Scientist: Which surface does this nanobody cover on its target, an ankyrin repeat domain-containing protein from an unclassified Wolbachia?

The target sequence is MNRFVTPQYFYRLINFRDQSSESTLLHQAVISNNTDAIEALLKYGANPLLKNKEGNIPLDLAQGNAREALIQSMKDQAQSKKKKVLDVIV

The starting binder is QVQLQESGGGLEQAGDSLRLSCAASGLTSSIYFMGWFRQAPGKEREFVAYIFSPFGGTYYTNSVKGRFTISRDNAKNTVYLQMNSLKPEDTAVYYCARFDLYDRGGYPEYYDYWGQGTQVTVSS

Predicted starting complex, target first:
Amino acid sequence: MNRFVTPQYFYRLINFRDQSSESTLLHQAVISNNTDAIEALLKYGANPLLKNKEGNIPLDLAQGNAREALIQSMKDQAQSKKKKVLDVIV
Amino acid sequence: QVQLQESGGGLEQAGDSLRLSCAASGLTSSIYFMGWFRQAPGKEREFVAYIFSPFGGTYYTNSVKGRFTISRDNAKNTVYLQMNSLKPEDTAVYYCARFDLYDRGGYPEYYDYWGQGTQVTVSS
């Protein structure tokens, strides 16, 4: 099946920044304390280091369970990337 | 198999409003983007708006923000695009699109589904 949306274009969609607030879906998921969405967004390529218009990354806004989920998910994704790089070198 | 059916396209004058609907069937994922792309003659298909499940976050391309509103009715598995203050530049075939995300271990995968498209024509 030919896709109209490439993987690169899909990653743009997931990291889309609101033109007014510059917030991403990940910012919104954190504010809403939606741990399932946090995990899913990070797994599929959400960039947790994008700043909104106020200069905040999602972690700066995270509280409670959302903060714990965000930190754990970022840690899981960092470990996955390290493994992929190691597999390529070895 | 996921199937998407658009409706609501038509011929409008500048400044008018139009509402598109997209009904989905055969759904397999609770984590997805669903929304609208459009393609004017001789141009590439471009993003218009989407809703992200499970949270319901919405995003719009700049040229439609403030004029178009995307919404959903989860009970009917239907997404709507309310198009207000229509401009001739909005003339295009509008495609409903859905991207299902699957949790399949180390390499994320998604499946994209598209409707047949519905024509929106805005005359000045």

Colleague: It covers a largely hydrophobic helical surface, including target F10, L13, L25, A37 and Y44, plus nearby loops. Numbering is sequential along each chain, not by an antibody scheme. All structures and binding outcomes here are predicted rather than measured.

Scientist: Call the running best the reference. What does F55->W + Y59->K + Y110->F do to the starting binder?

Colleague: The trio is predicted to be beneficial and becomes the reference. In CDR2, binder W55 adds target L25, A29 and L41, while binder K59 keeps hydrogen bonds to target Q28 and the S23 backbone but loses others. In CDR3, binder F110 trades target R3 for P7 and Y11. Broader hydrophobic contact may help, but no edit is isolated.

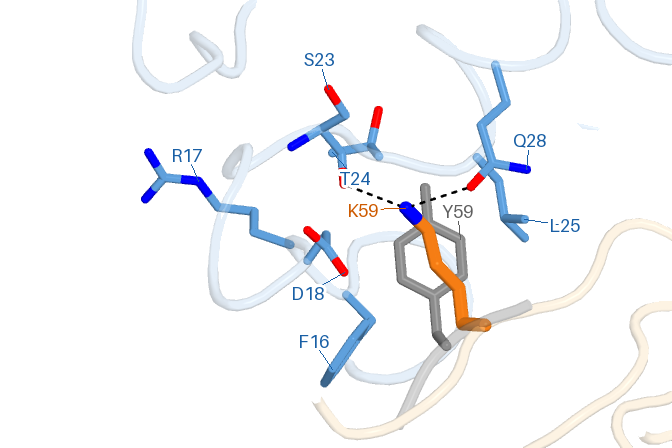
Y59->K is shown near target F16, S23 and Q28, with the old side chain gray, the new one orange and target residues blue. These views use one predicted model apiece and draw its polar contacts as dashes; some don't hold up in repeat predictions, and the text doesn't count them.

Scientist: What about W55->F + T58->Y?

Colleague: That is predicted to bind worse. The smaller ring loses target L25 and L41 while gaining N34, and binder K59 loses its bond to target Q28. Binder position 58 only grazes the target either way.

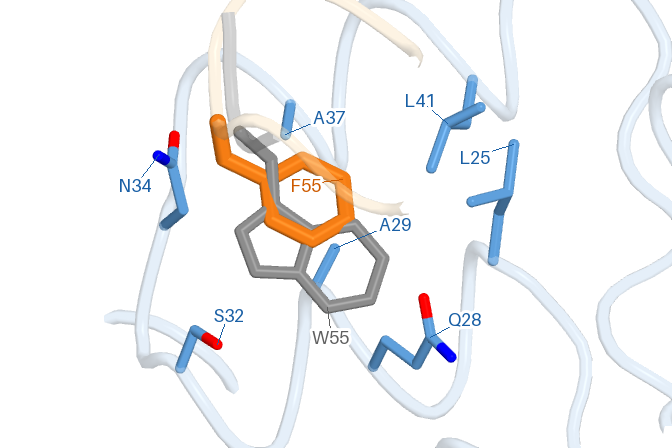
W55->F is overlaid near target L25, Q28, A37 and L41.

Scientist: And I31->F, in CDR1?

Colleague: The predicted effect is strongly negative. Phenylalanine keeps target Y44 and adds A40, while binder K59 loses its bond to target Q28. These contacts do not explain so large a drop.

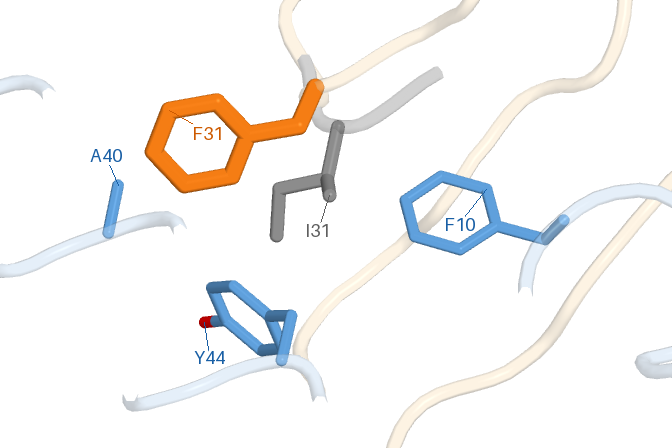
I31->F appears beside target F10, A40 and Y44.

Scientist: How does L101->P fare in CDR3?

Colleague: It is predicted to be deleterious. Leucine spans target F10 and Y44, whereas proline reaches only Y44. Its short ring probably bridges those aromatics poorly and may constrain the loop.

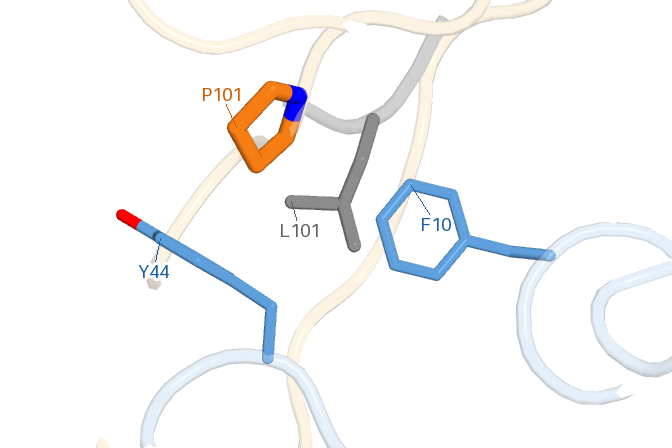
L101->P is shown with target F10 and Y44.

Scientist: What happens with G57->E + F110->Y?

Colleague: The pair is predicted to bind worse. Binder E57 meets target L25, and binder Y110 hydrogen-bonds to target Y11. However, the binder shifts, and its Y50 and W55 both leave target L25. A charge beside that leucine may be unfavorable, though either edit could be responsible.

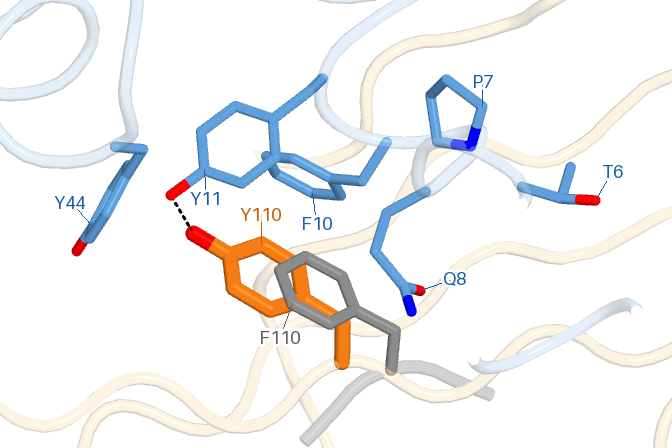
F110->Y is shown near target P7, Q8, F10 and Y11.

Scientist: And W55->F + K59->Y + F110->R?

Colleague: This is predicted to be neutral, so the reference stays. Binder F55 loses target A37 and L41, and binder Y59 keeps the bond to the target's S23 backbone. Binder R110 hydrogen-bonds with target R3 and V5 but brings its positive charge near that arginine. Gains and costs may cancel.

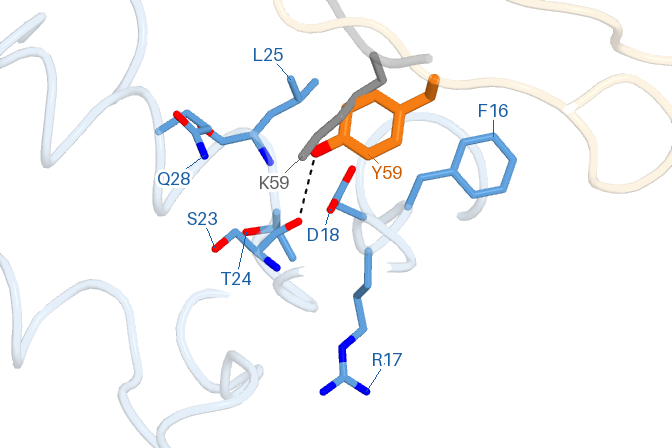
K59->Y appears among target F16, R17, D18, S23 and L25.

Scientist: What does F33->W do in CDR1?

Colleague: It is predicted to be highly deleterious. Binder F33 nestles against target F10, L13, I14 and L25, and with tryptophan the binder cannot be placed reliably. The larger ring plausibly overfills this hydrophobic site.

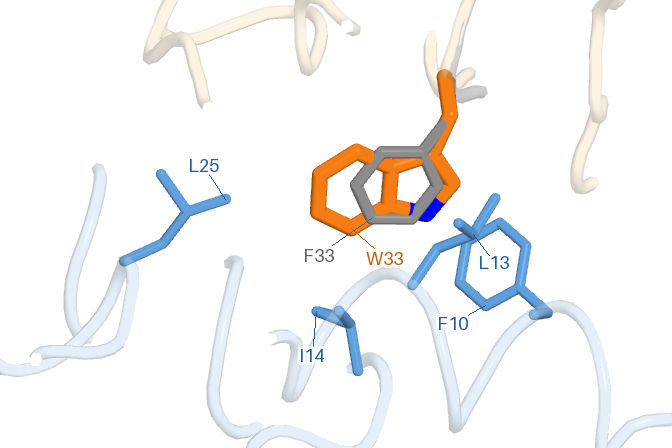
F33->W is shown with target F10, L13, I14 and L25.

Scientist: And I31->L + F33->W + Y50->I?

Colleague: The predicted effect is strongly negative, with no dependable binding geometry. In the reference, binder I31 touches target Y44, while binder Y50 lies against target L13 and L25 and bonds to the L13 backbone. Since F33->W is disruptive alone, the other edits cannot be judged.

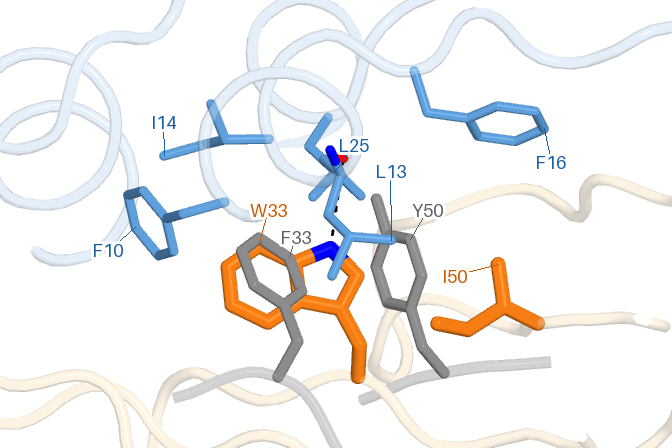
F33->W + Y50->I is shown near target F10, L13, F16 and L25.

Scientist: What about Y111->Q, in CDR3?

Colleague: This variant is predicted to bind better and becomes the reference. Tyrosine rests against target R3, whereas glutamine has no lasting target partner. Elsewhere, binder Y107 gains target K84. The loop may settle more favorably, but the contacts offer no clear explanation.

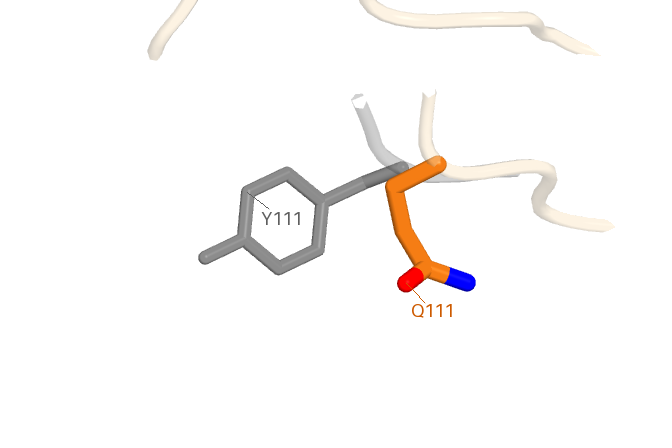
Y111->Q is overlaid, with no target residue near enough to draw.

Scientist: How does G57->P + G105->Y + D112->N fare?

Colleague: It is predicted to bind much worse. Binder P57 meets target L25 and Q28, binder Y105 finds no stable partner, and binder N112 gives up target V5. The binder moves, separating its Y50 from target L25. Replacing flexible glycines may distort the loops, but the causes are entangled.

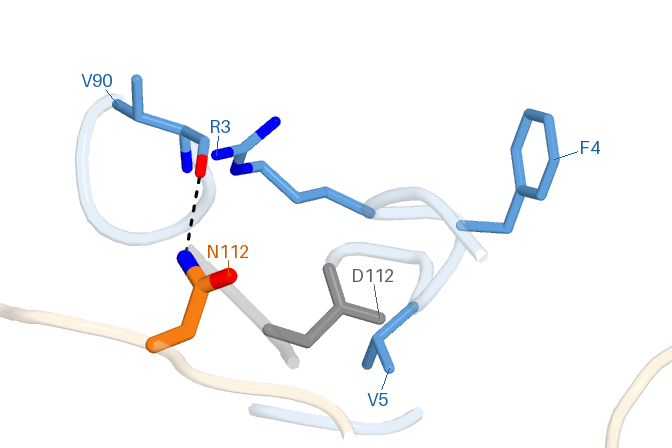
D112->N appears with target R3, F4, V5 and V90.

Scientist: And F52->W + Y102->R?

Colleague: The predicted effect is large and negative. The binder repositions, and its residue 52 loses target A37, A40 and L41, touching T24 and L25 instead. Binder R102 lacks the backbone hydrogen bond to target Y44. Both edits thus surrender contacts along one target helix, which may account for the loss.

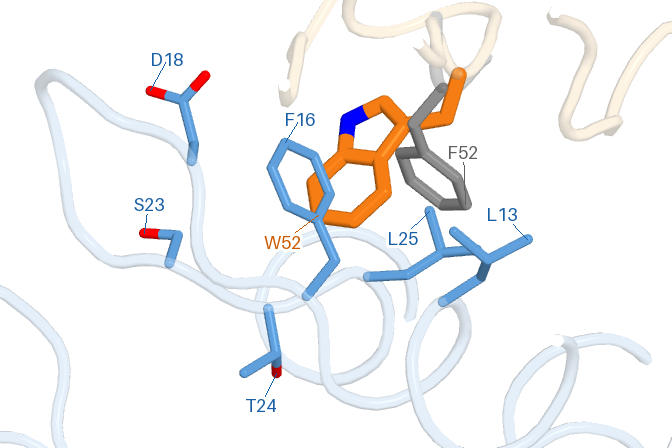
F52->W is overlaid near target L13, F16, T24 and L25.

Scientist: What does Y102->N do alone?

Colleague: It is predicted to be strongly deleterious. Binder positions 102 and 103 both lose their backbone hydrogen bonds to target Y44. Asparagine has the same backbone atoms, so the tyrosine side chain probably helps hold the loop in shape.

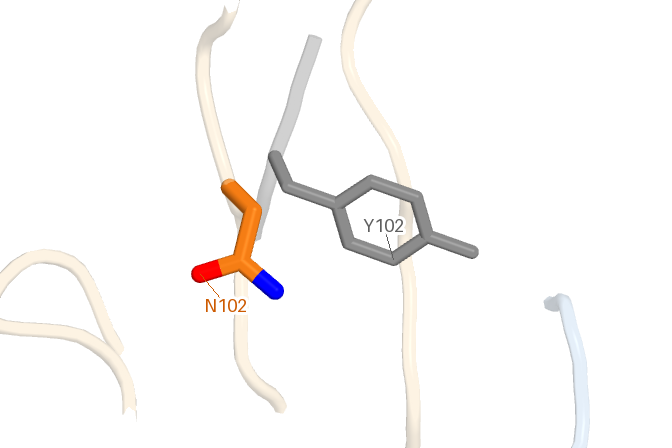
Y102->N is overlaid, without any target residue in drawing range.

Scientist: And D112->Q?

Colleague: That is predicted to be neutral and is not carried forward. Glutamine keeps target V5, bonds to its backbone and adds target F4. Extra contacts so near the target's N-terminus may be worth little.

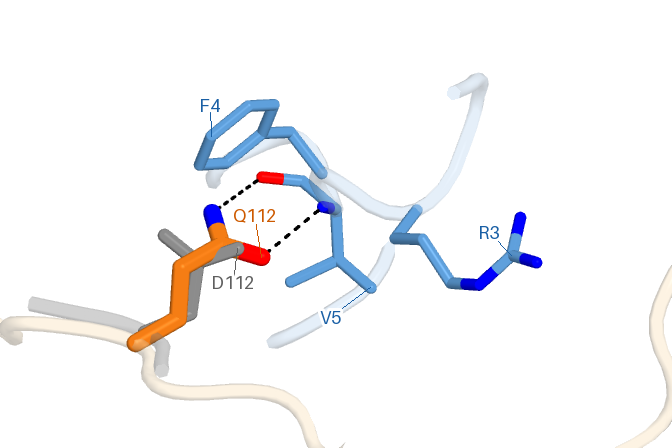
D112->Q is shown beside target R3, F4 and V5.

Scientist: What happens with Y50->K + L101->I + Y102->R?

Colleague: The combination is predicted to bind far worse, and no trustworthy complex emerges. The original residues engage target L13, L25, F10 and Y44. Lysine may suit the leucines poorly, but this trial cannot separate that from the CDR3 edits.

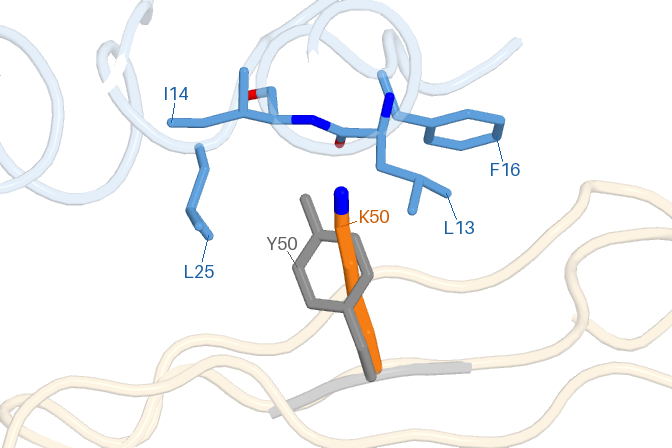
Y50->K is laid onto the earlier pose near target L13, I14, F16 and L25.

Scientist: And W55->G + G57->F?

Colleague: The predicted effect is positive, making this the reference. Binder G55 only brushes target N34, while binder F57 takes over target Q28, A29 and S32 from the tryptophan. The ring may fit this helix better from its new position, perhaps with glycine making room.

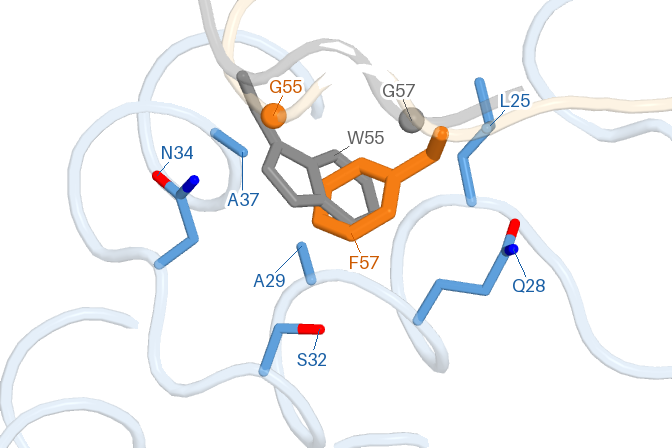
W55->G + G57->F appears near target Q28, A29, S32 and N34.

Scientist: What about F52->I + F57->H?

Colleague: The pair is predicted to be severely deleterious, leaving the binder's placement uncertain. Binder F52 covers target L25 and L41, and binder F57 covers target Q28, A29 and S32. Smaller isoleucine and more polar histidine may cover these poorly, though neither is tried alone.

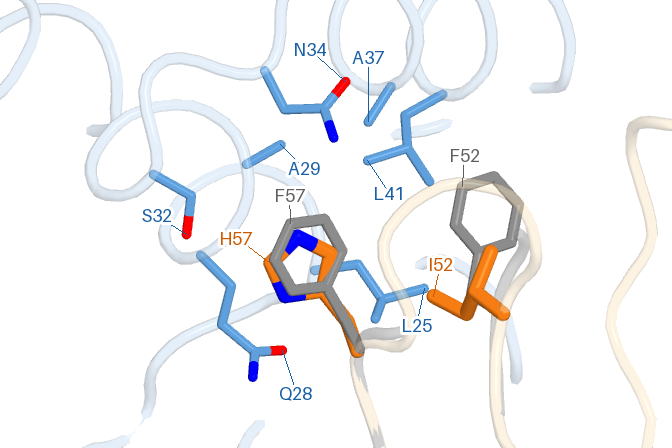
F52->I + F57->H is laid onto the earlier pose near target L25, Q28, S32 and L41.

Scientist: Which design is best overall?

Colleague: The one carrying F55->G + G57->F + Y59->K + Y110->F + Y111->Q. It is predicted to bind far better than the start, with a confidently modelled interface.

Its sequence is QVQLQESGGGLEQAGDSLRLSCAASGLTSSIYFMGWFRQAPGKEREFVAYIFSPGGFTKYTNSVKGRFTISRDNAKNTVYLQMNSLKPEDTAVYYCARFDLYDRGGYPEFQDYWGQGTQVTVSS

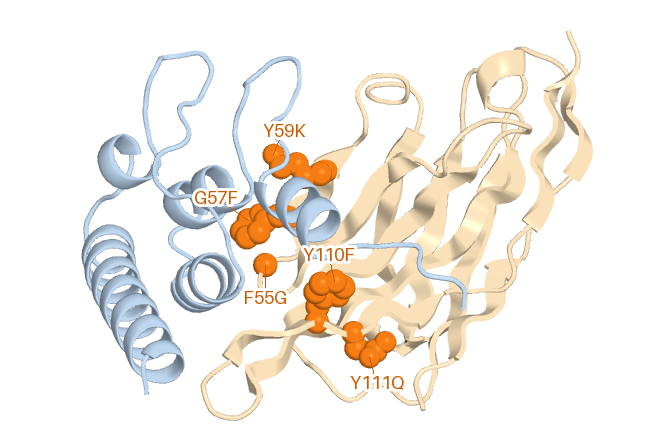
The final complex shows the target in pale blue and the binder in pale orange, with changed side chains as orange spheres.

Scientist: So what does this target want from a binder?

Colleague: The predictions favor a closely fitted aromatic core, with binder F33, Y50 and F52 covering target F10, L13, I14, L25 and L41. The binder's framework F37, F47 and W114 extend that hydrophobic surface. Around target Y44, they favor aliphatic binder I31 and L101, plus the backbone bonds of binder Y102 and D103.

At the edges, the favored design has binder F57, paired with G55, against target Q28, and binder F110 against target P7 and F10. Polar glutamine is preferred to tyrosine at binder position 111. Charges are complementary: binder K59 and K65 pair with target D18, and binder D103 with target K43.

The predictions argue against bulkier rings at binder positions 31 and 33, proline at 101 and asparagine at 102. Replacing binder Y50 or F52 also looks risky, though that evidence comes only from combined edits. Above all, they favor preserving the core and the loops' placement over simply adding contacts.